Recognition of a Neisseriaceae periplasmic protein by a nanobody

The target was a periplasmic protein from Neisseriaceae, or possibly one domain of it: MKKALFVLLTASALFANAADKEPQIQSNSSSVTDNAFINSIAAASIGMGAKEPLAISETQANGKQTLIVSGSNGTTCRIPVANNHMTGISCK

The starting nanobody, numbered sequentially along its chain, was: QVKLEESGGGLVQAGGSLRLSCAASERLYDYDRMAWFRQAPGAEREFVAVIVIGDGRGYYADSVKGRFTISRDNAKVTVYLQMNNLKREDTAVYFCAVFRIDPRRPGFIESEYWGQGTQVTVSS

Modelled complex:
Amino acid sequence: MKKALFVLLTASALFANAADKEPQIQSNSSSVTDNAFINSIAAASIGMGAKEPLAISETQANGKQTLIVSGSNGTTCRIPVANNHMTGISCK
Amino acid sequence: QVKLEESGGGLVQAGGSLRLSCAASERLYDYDRMAWFRQAPGAEREFVAVIVIGDGRGYYADSVKGRFTISRDNAKVTVYLQMNNLKREDTAVYFCAVFRIDPRRPGFIESEYWGQGTQVTVSS
Repeated sequence: MKKALFVLLTASALFANAADKEPQIQSNSSSVTDNAFINSIAAASIGMGAKEPLAISETQANGKQTLIVSGSNGTTCRIPVANNHMTGISCK
Repeated sequence: QVKLEESGGGLVQAGGSLRLSCAASERLYDYDRMAWFRQAPGAEREFVAVIVIGDGRGYYADSVKGRFTISRDNAKVTVYLQMNNLKREDTAVYFCAVFRIDPRRPGFIESEYWGQGTQVTVSS
């Protein structure tokens, strides 16, 4: 059965850290495309209480880029971004 | 008001290890999240890691996964950042921050406080 084959993949689960390192992102309508940066944005938001899967969008005001990360649990994080760095995080 | 004091920074050779501490004045368990940010010379401040204080689960920026571990002591007075396999790119001032989440509005950050920072310098 396919479940037994999937168990073989999770017998790589001594090594399942790779799967645990990939956040579940349902959508990303922001201008950010770098996977390492997206993963960091997601990790910060999950750590602050947003539940996967995540939706990432963007707002810009006064030349300042802010990412909006919405968790499936309704938690929404605002992440100010400058030069591809998360300079803070604010969630509600 | 909570006061945060970072310590454990210093000069280390590439490939080495350091352990940063962030000690809060007496009320760390009144806070819900603690994070480390860093700022390299001439760069913007960036996220490093965050810990859920209540259960000790940590989440990491992609650039530090597998090398850094965030943790807290059982008394929940001090949060640590264990930094292994340090690279020159890890050279920065490291800041800790604590966040209190409004108990009436889950997910809403009620307050945040930041430390003054501790210097980490990685030489080759």

All structures and effects on binding described here were computed rather than measured.

Engineered into the starting design, M34->V and F108->Y were predicted to tighten binding. Binder residue 34, in CDR1, made no lasting target contact in either form, and the CDR3 ring at 108 rested against target K92 with or without its hydroxyl. Nearby, binder F99 gained a contact with target I89. Neither mutation could be credited alone, and both were kept in what became the current lead.

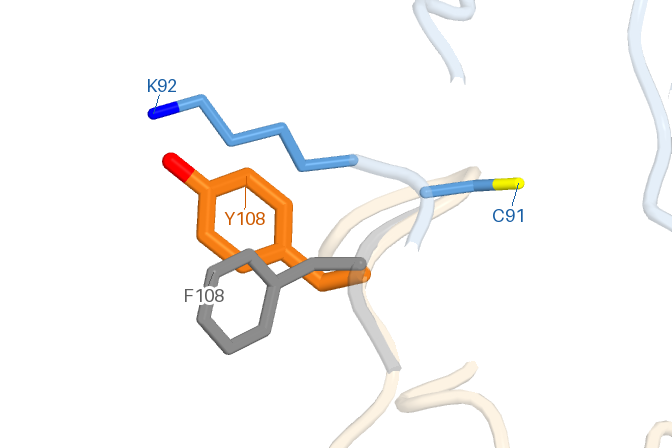
F108->Y beside target C91 and K92, with the old side chain gray, the new one orange and the target blue. Dashes in these pictures mark polar contacts in a single prediction; the text follows the consensus of the predictions, so the two can differ.

The mutant with Y59->Q and G107->F seemed, in the model, to bind less strongly than the current lead. Glutamine at CDR2 position 59 still met target A43, I46 and G47, but offered this nonpolar helical patch no ring. Phenylalanine at CDR3 position 107 reached target G49 and T75 while giving up a backbone hydrogen bond to K92. Either exchange could have been costly.

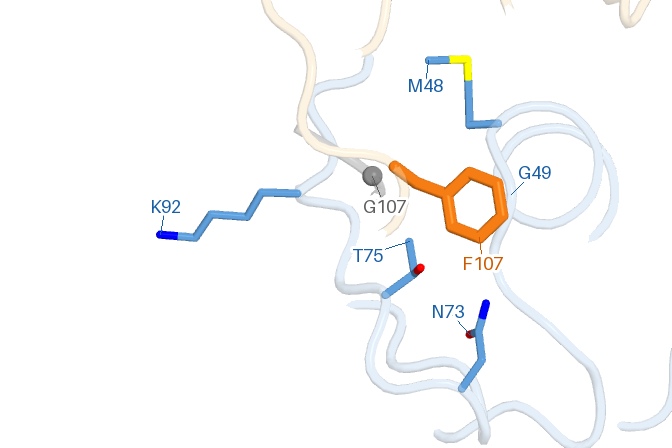
G107->F with target M48, G49, N73, T75 and K92.

The Y59->W, G107->R mutant was expected to bind less avidly than the current lead. Tryptophan covered the same three helical residues as tyrosine. Arginine preserved the backbone bond to target K92, added a hydrogen bond to the N73 backbone and lay against T75. These richer contacts did not account for the decline.

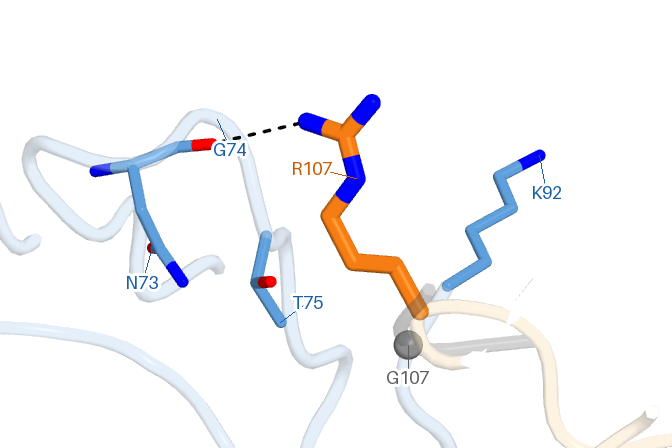
G107->R with target N73, G74, T75 and K92.

For I101->L with Y108->G, the predicted verdict was unfavorable. Either side chain at CDR3 position 101 only grazed target M48. Glycine at 108, however, removed the ring that had lain on target K92, and binder F99 lost touch with I89. The missing ring was the likelier cause, since an aromatic face can shelter the hydrocarbon stem of a lysine.

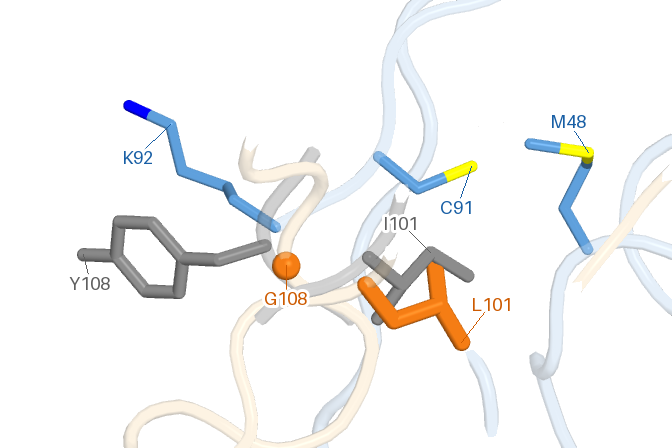
Y108->G and I101->L with target M48, C91 and K92.

Introduced together, Y59->W and Y108->G loosened the predicted binding. Tryptophan again kept the helical contacts, while glycine only brushed target C91 and K92. Both mutations had now fared poorly with two different partners, although neither had been tested alone.

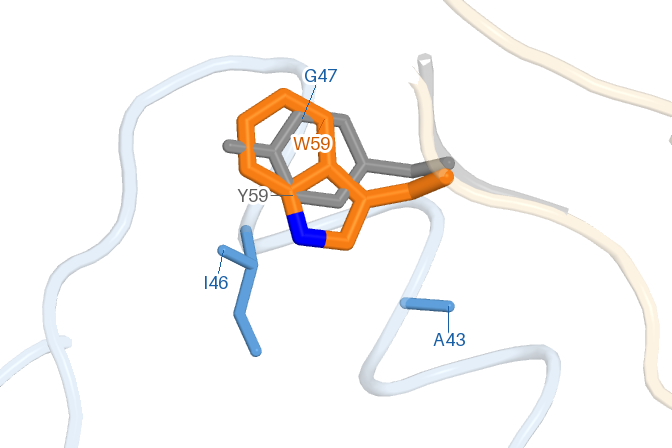
Y59->W against target A43, I46 and G47.

The mutant carrying Y108->F and I109->V appeared to bind more strongly than the current lead in the prediction. Phenylalanine stayed on target K92. Valine at CDR3 position 109 retained the packing and backbone hydrogen bond with target C91 but no longer reached M48 or S90, and binder G107 lost its bond to K92. The contacts left the gain unexplained. This mutant became the current lead.

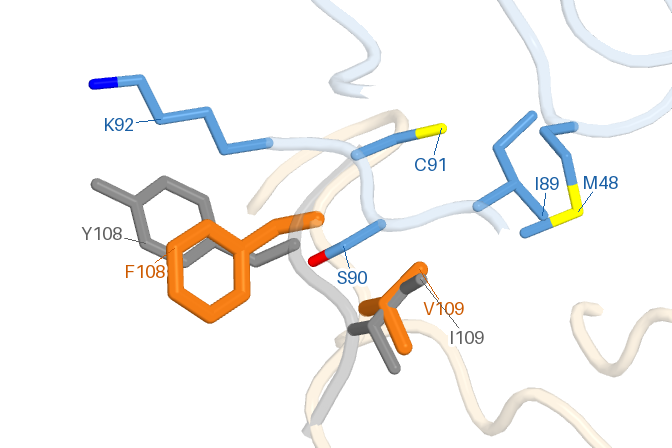
I109->V and Y108->F with target M48, I89, S90, C91 and K92.

With Y29->S, F99->Y, R104->N and F108->Y, the nanobody was predicted to bind more avidly than the current lead. Positions 29 in CDR1 and 104 in CDR3 had no persistent target contacts before or after. Tyrosine at 99 lay on target M48 and I89, as phenylalanine had, and the ring at 108 remained on K92. No change at these contacts accounted for the improvement, and since gains had accompanied swaps in both directions at 108, the hydroxyl there was probably secondary. All four mutations passed into the current lead.

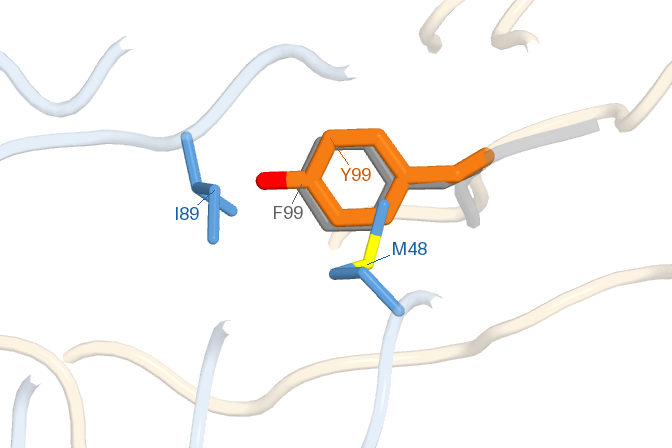
F99->Y against target M48 and I89.

For R33->W, Y59->F, Y108->L and E112->F, the computed verdict was strongly unfavorable. No reliable binding geometry emerged, so new contacts could not be assigned. In the lead, CDR1 residue R33 had hydrogen-bonded to the backbone of target G47 and leaned on M48, whereas CDR3 residue E112 only skimmed I89. Losing the arginine was a plausible cause, but the rings at 59 and 108 had also been altered.

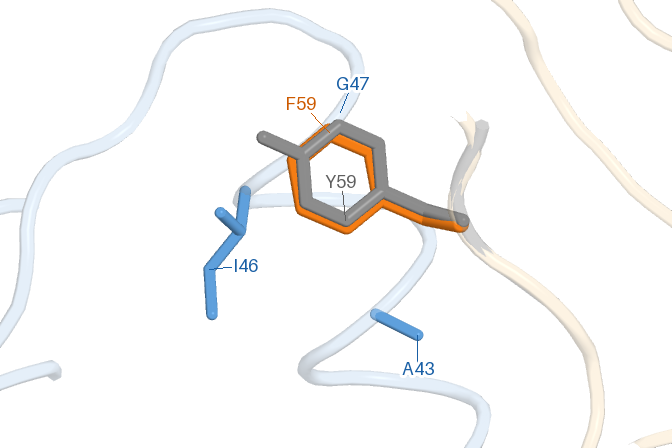
Y59->F overlaid on the lead's pose, with target A43, I46 and G47.

Built into the current lead, R33->Y and E112->Y were predicted to loosen binding greatly. Again the model could not place the nanobody with confidence, although Y59 and Y108 were intact. This pointed more firmly to R33, whose long, flexible side chain suits a backbone carbonyl near the end of a helix, though an aromatic residue at 112 was also common to both mutants.

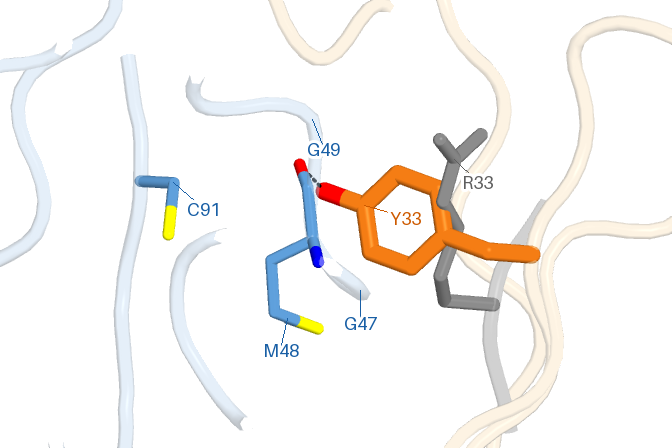
R33->Y with target G47, M48, G49 and C91.

The L28->I, D102->P mutant seemed, by computation, to bind about as strongly as the current lead and was not adopted. Neither position, in CDR1 and CDR3 respectively, held a regular target contact. A backbone hydrogen bond from binder P106 to target T75 disappeared, suggesting that it was dispensable.

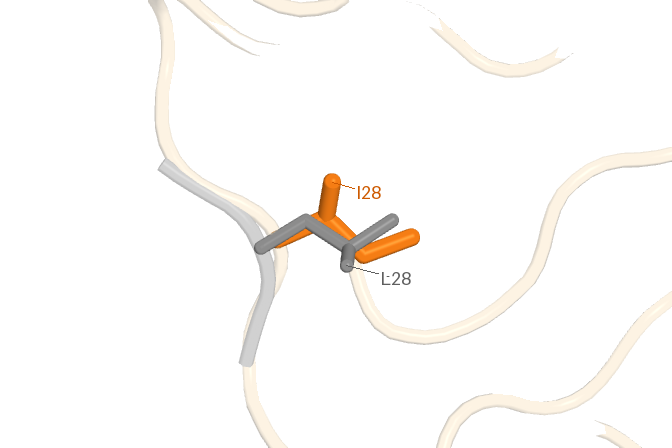
L28->I, with no target residue near enough to be drawn.

The R33->K, Y59->E mutant was expected to bind less avidly than the current lead. Lysine still lay on target M48 but missed the G47 backbone, so positive charge alone did not reproduce arginine's contacts. Glutamate set a charge against the nonpolar A43, I46 and G47 patch, which was probably a poor match. The binder's P106 bond was also lost.

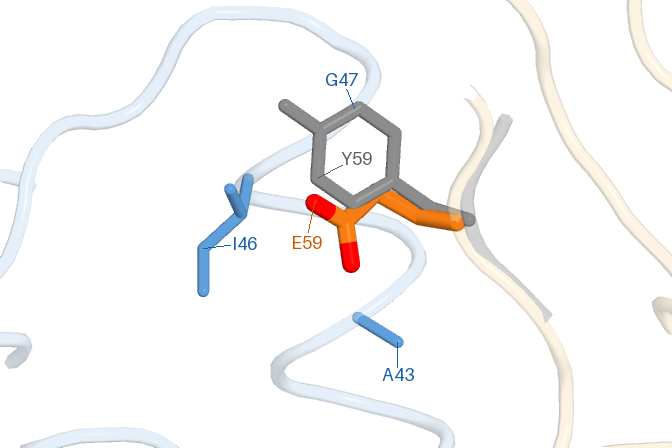
Y59->E against target A43, I46 and G47.

Taken together, Y59->L, P106->E, G107->F and V109->A drew an unfavorable prediction. Leucine maintained the helical contacts, and binder D62 gained one with target N39. In CDR3, glutamate lost proline's bond to target T75, phenylalanine made only glancing contacts, and alanine gave up both packing and backbone bonding with C91. A weaker hold on that target strand may have contributed.

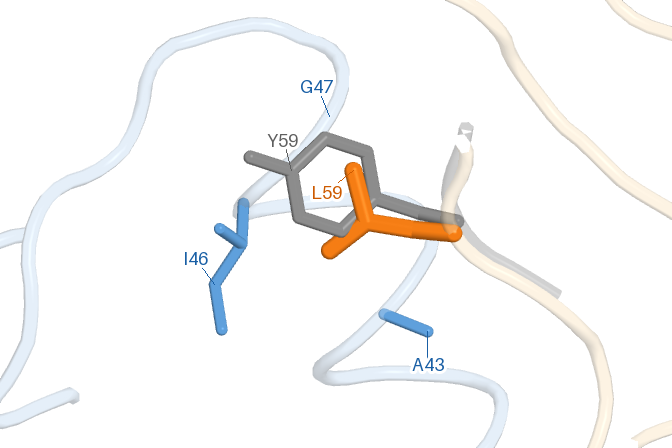
Y59->L against target A43, I46 and G47.

Placed in the current lead, Y59->F and Y99->T sharply loosened the modelled binding. Phenylalanine kept all of tyrosine's partners at 59, but threonine at 99 touched target M48 without reaching I89. Binder E44, P106 and Y108 also lost contacts with target H85, T75 and K92, respectively. A ring spanning M48 and I89 may therefore have steadied the wider interface, although the missing hydroxyl at 59 could have mattered too.

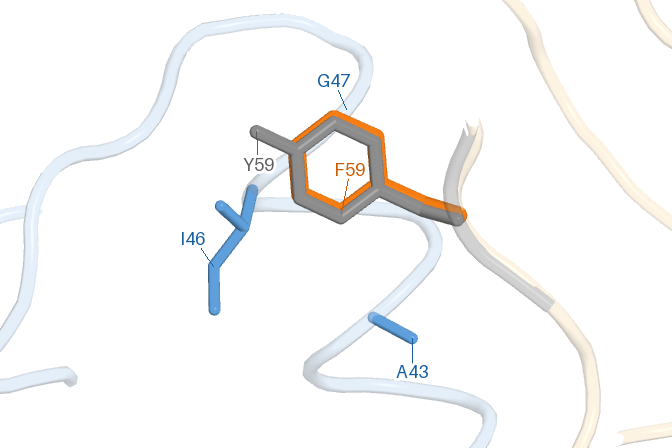
Y59->F against target A43, I46 and G47.

The mutant combining R33->V, V52->Y, Y59->N and G107->S appeared in the model to bind far less strongly than the current lead. It yielded no dependable complex. Valine could not supply arginine's hydrogen bond to target G47, and asparagine offered the helix little nonpolar surface. CDR2 position 52 and position 107 had made only faint contacts, and the damage could not be apportioned.

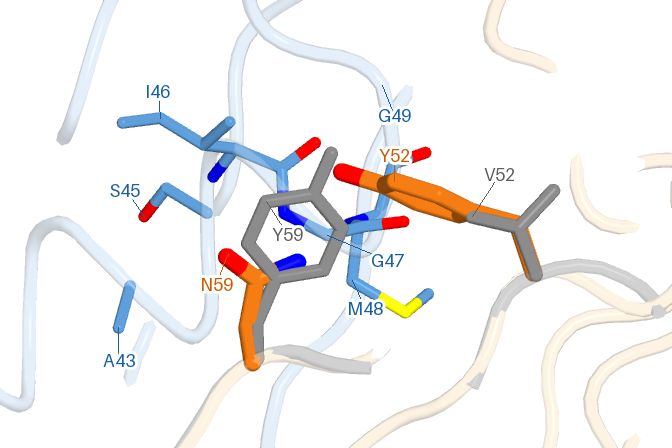
Y59->N and V52->Y overlaid on the lead's pose, with target A43 and S45 through G49.

The V50->K, P106->S mutant was predicted to bind far less avidly than the current lead. Its placement on the target was unresolved. CDR2 residue V50 had sat against target G47, where a long, charged lysine would probably be hard to bury. Because the P106 bond had vanished harmlessly before, lysine was the stronger suspect, though removing proline might also have relaxed the loop.

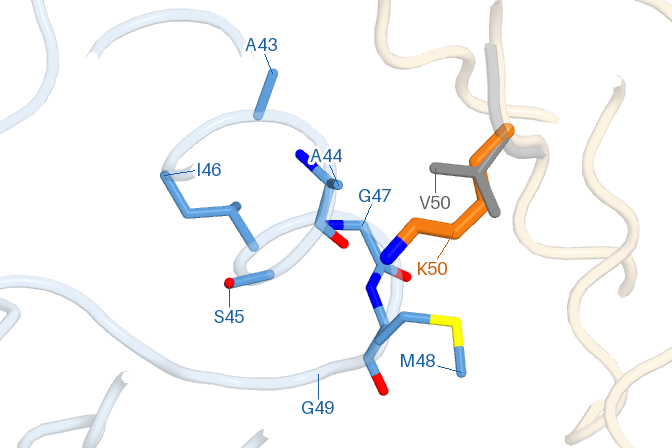
V50->K overlaid on the lead's pose, with target A43 through G49.

For R33->Q with Y59->Q, the predicted verdict was very unfavorable. No trustworthy pose was found. Q59 had been compatible with a bound pose earlier, which directed suspicion to position 33. Glutamine can donate hydrogen bonds, but it lacks arginine's reach and charge.

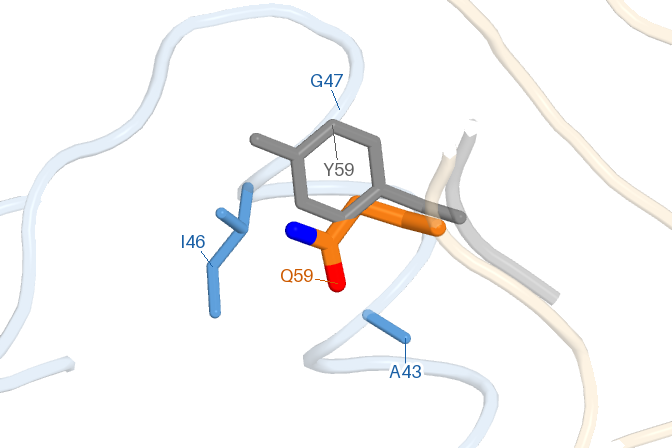
Y59->Q with target A43, I46 and G47.

Engineered into the current lead, V50->I and G107->S roughly preserved the predicted binding. Isoleucine extended the nonpolar contact from target G47 to M48, and serine hydrogen-bonded to T75 and the M48 backbone. Binder D62 engaged target N39, while P106 lost its bond to T75. The extra contacts brought no clear benefit, and the lead was unchanged.

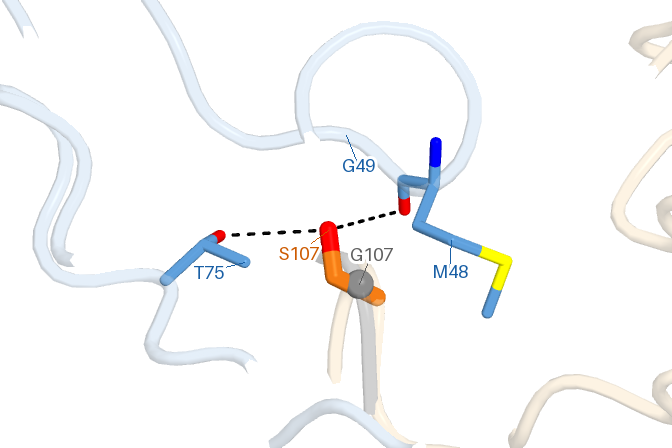
G107->S with target M48, G49 and T75.

The mutant bearing V52->W, Y59->R, G107->L and Y108->G seemed, as modelled, to bind far less strongly than the current lead. The nanobody shifted on the target. R59 hydrogen-bonded to the backbone of target I46 and G47, while binder R33 left G47 and M48 for the C91 backbone, and binder F37 moved from T87 to M48 and I89. W52, L107 and G108 made little or no contact. The new bonds apparently could not replace the original fit.

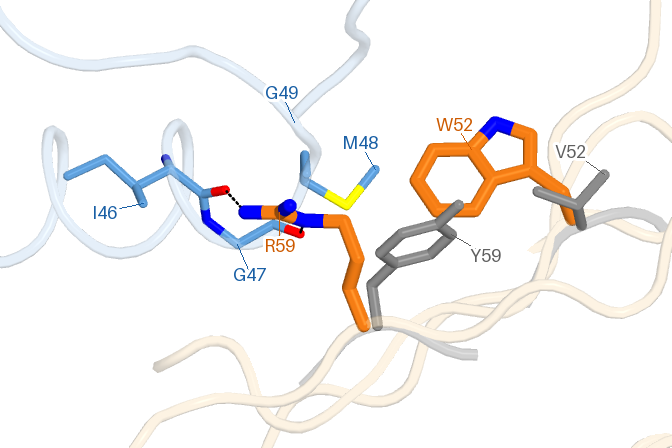
Y59->R and V52->W with target I46 through G49, the earlier binder overlaid on the mutant's pose.

With R33->Y, V52->L, G107->K and E112->W, the nanobody was expected to bind far less avidly than the current lead. No credible pose was obtained. Three of these positions had only grazed the target, so the loss of binder R33's hold on G47 and M48 was again the simplest reading, though crowding by the larger side chains remained possible.

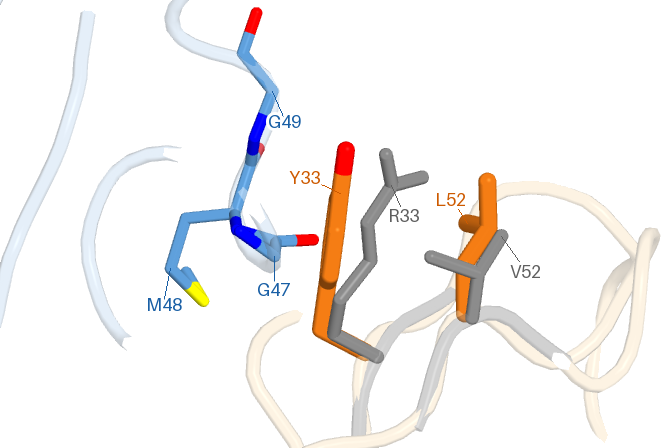
R33->Y and V52->L overlaid on the lead's pose, with target G47, M48 and G49.

The best design carried Y29->S, M34->V, F99->Y, R104->N, F108->Y and I109->V. It had a confidently modelled interface and was predicted to bind far better than the start: QVKLEESGGGLVQAGGSLRLSCAASERLSDYDRVAWFRQAPGAEREFVAVIVIGDGRGYYADSVKGRFTISRDNAKVTVYLQMNNLKREDTAVYFCAVYRIDPNRPGYVESEYWGQGTQVTVSS

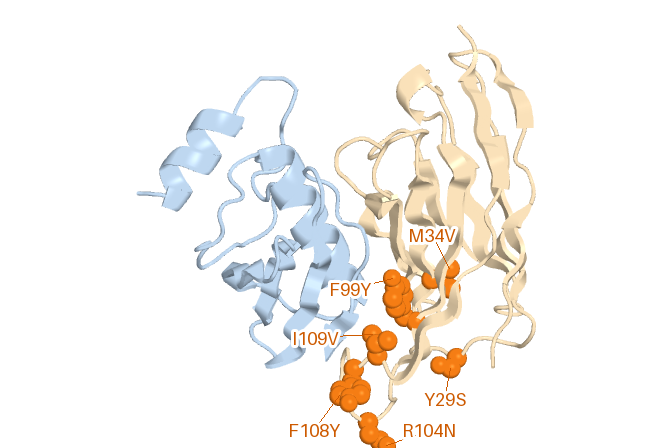
The final complex, with the target pale blue, the binder pale orange and the mutated side chains as orange spheres.

The predictions favored a binder that held both the target's helix, from A43 to M48, and its C-terminal segment, from H85 to K92. At the helix they favored arginine at binder position 33 to bond with the G47 backbone, valine or isoleucine at 50, and tyrosine at 59 over A43, I46 and G47. In CDR3 they favored an aromatic ring at 99 across target M48 and I89, another at 108 on K92, and valine at 109, backbone-bonded to C91. Framework residues F37, E44, R45, E46, F47 and D62 completed the interface, chiefly along target H85 to G88 and at A36 and S40, but were never varied.

The predictions disfavored mutants that replaced R33 or Y59, put lysine at 50, stripped the rings from 99 or 108, shortened 109 to alanine, or introduced bulk at 107, where glycine or serine was tolerated. Since every mutation came with at least one other, these preferences were inferences from combinations, and added contacts alone did not foretell better predicted binding.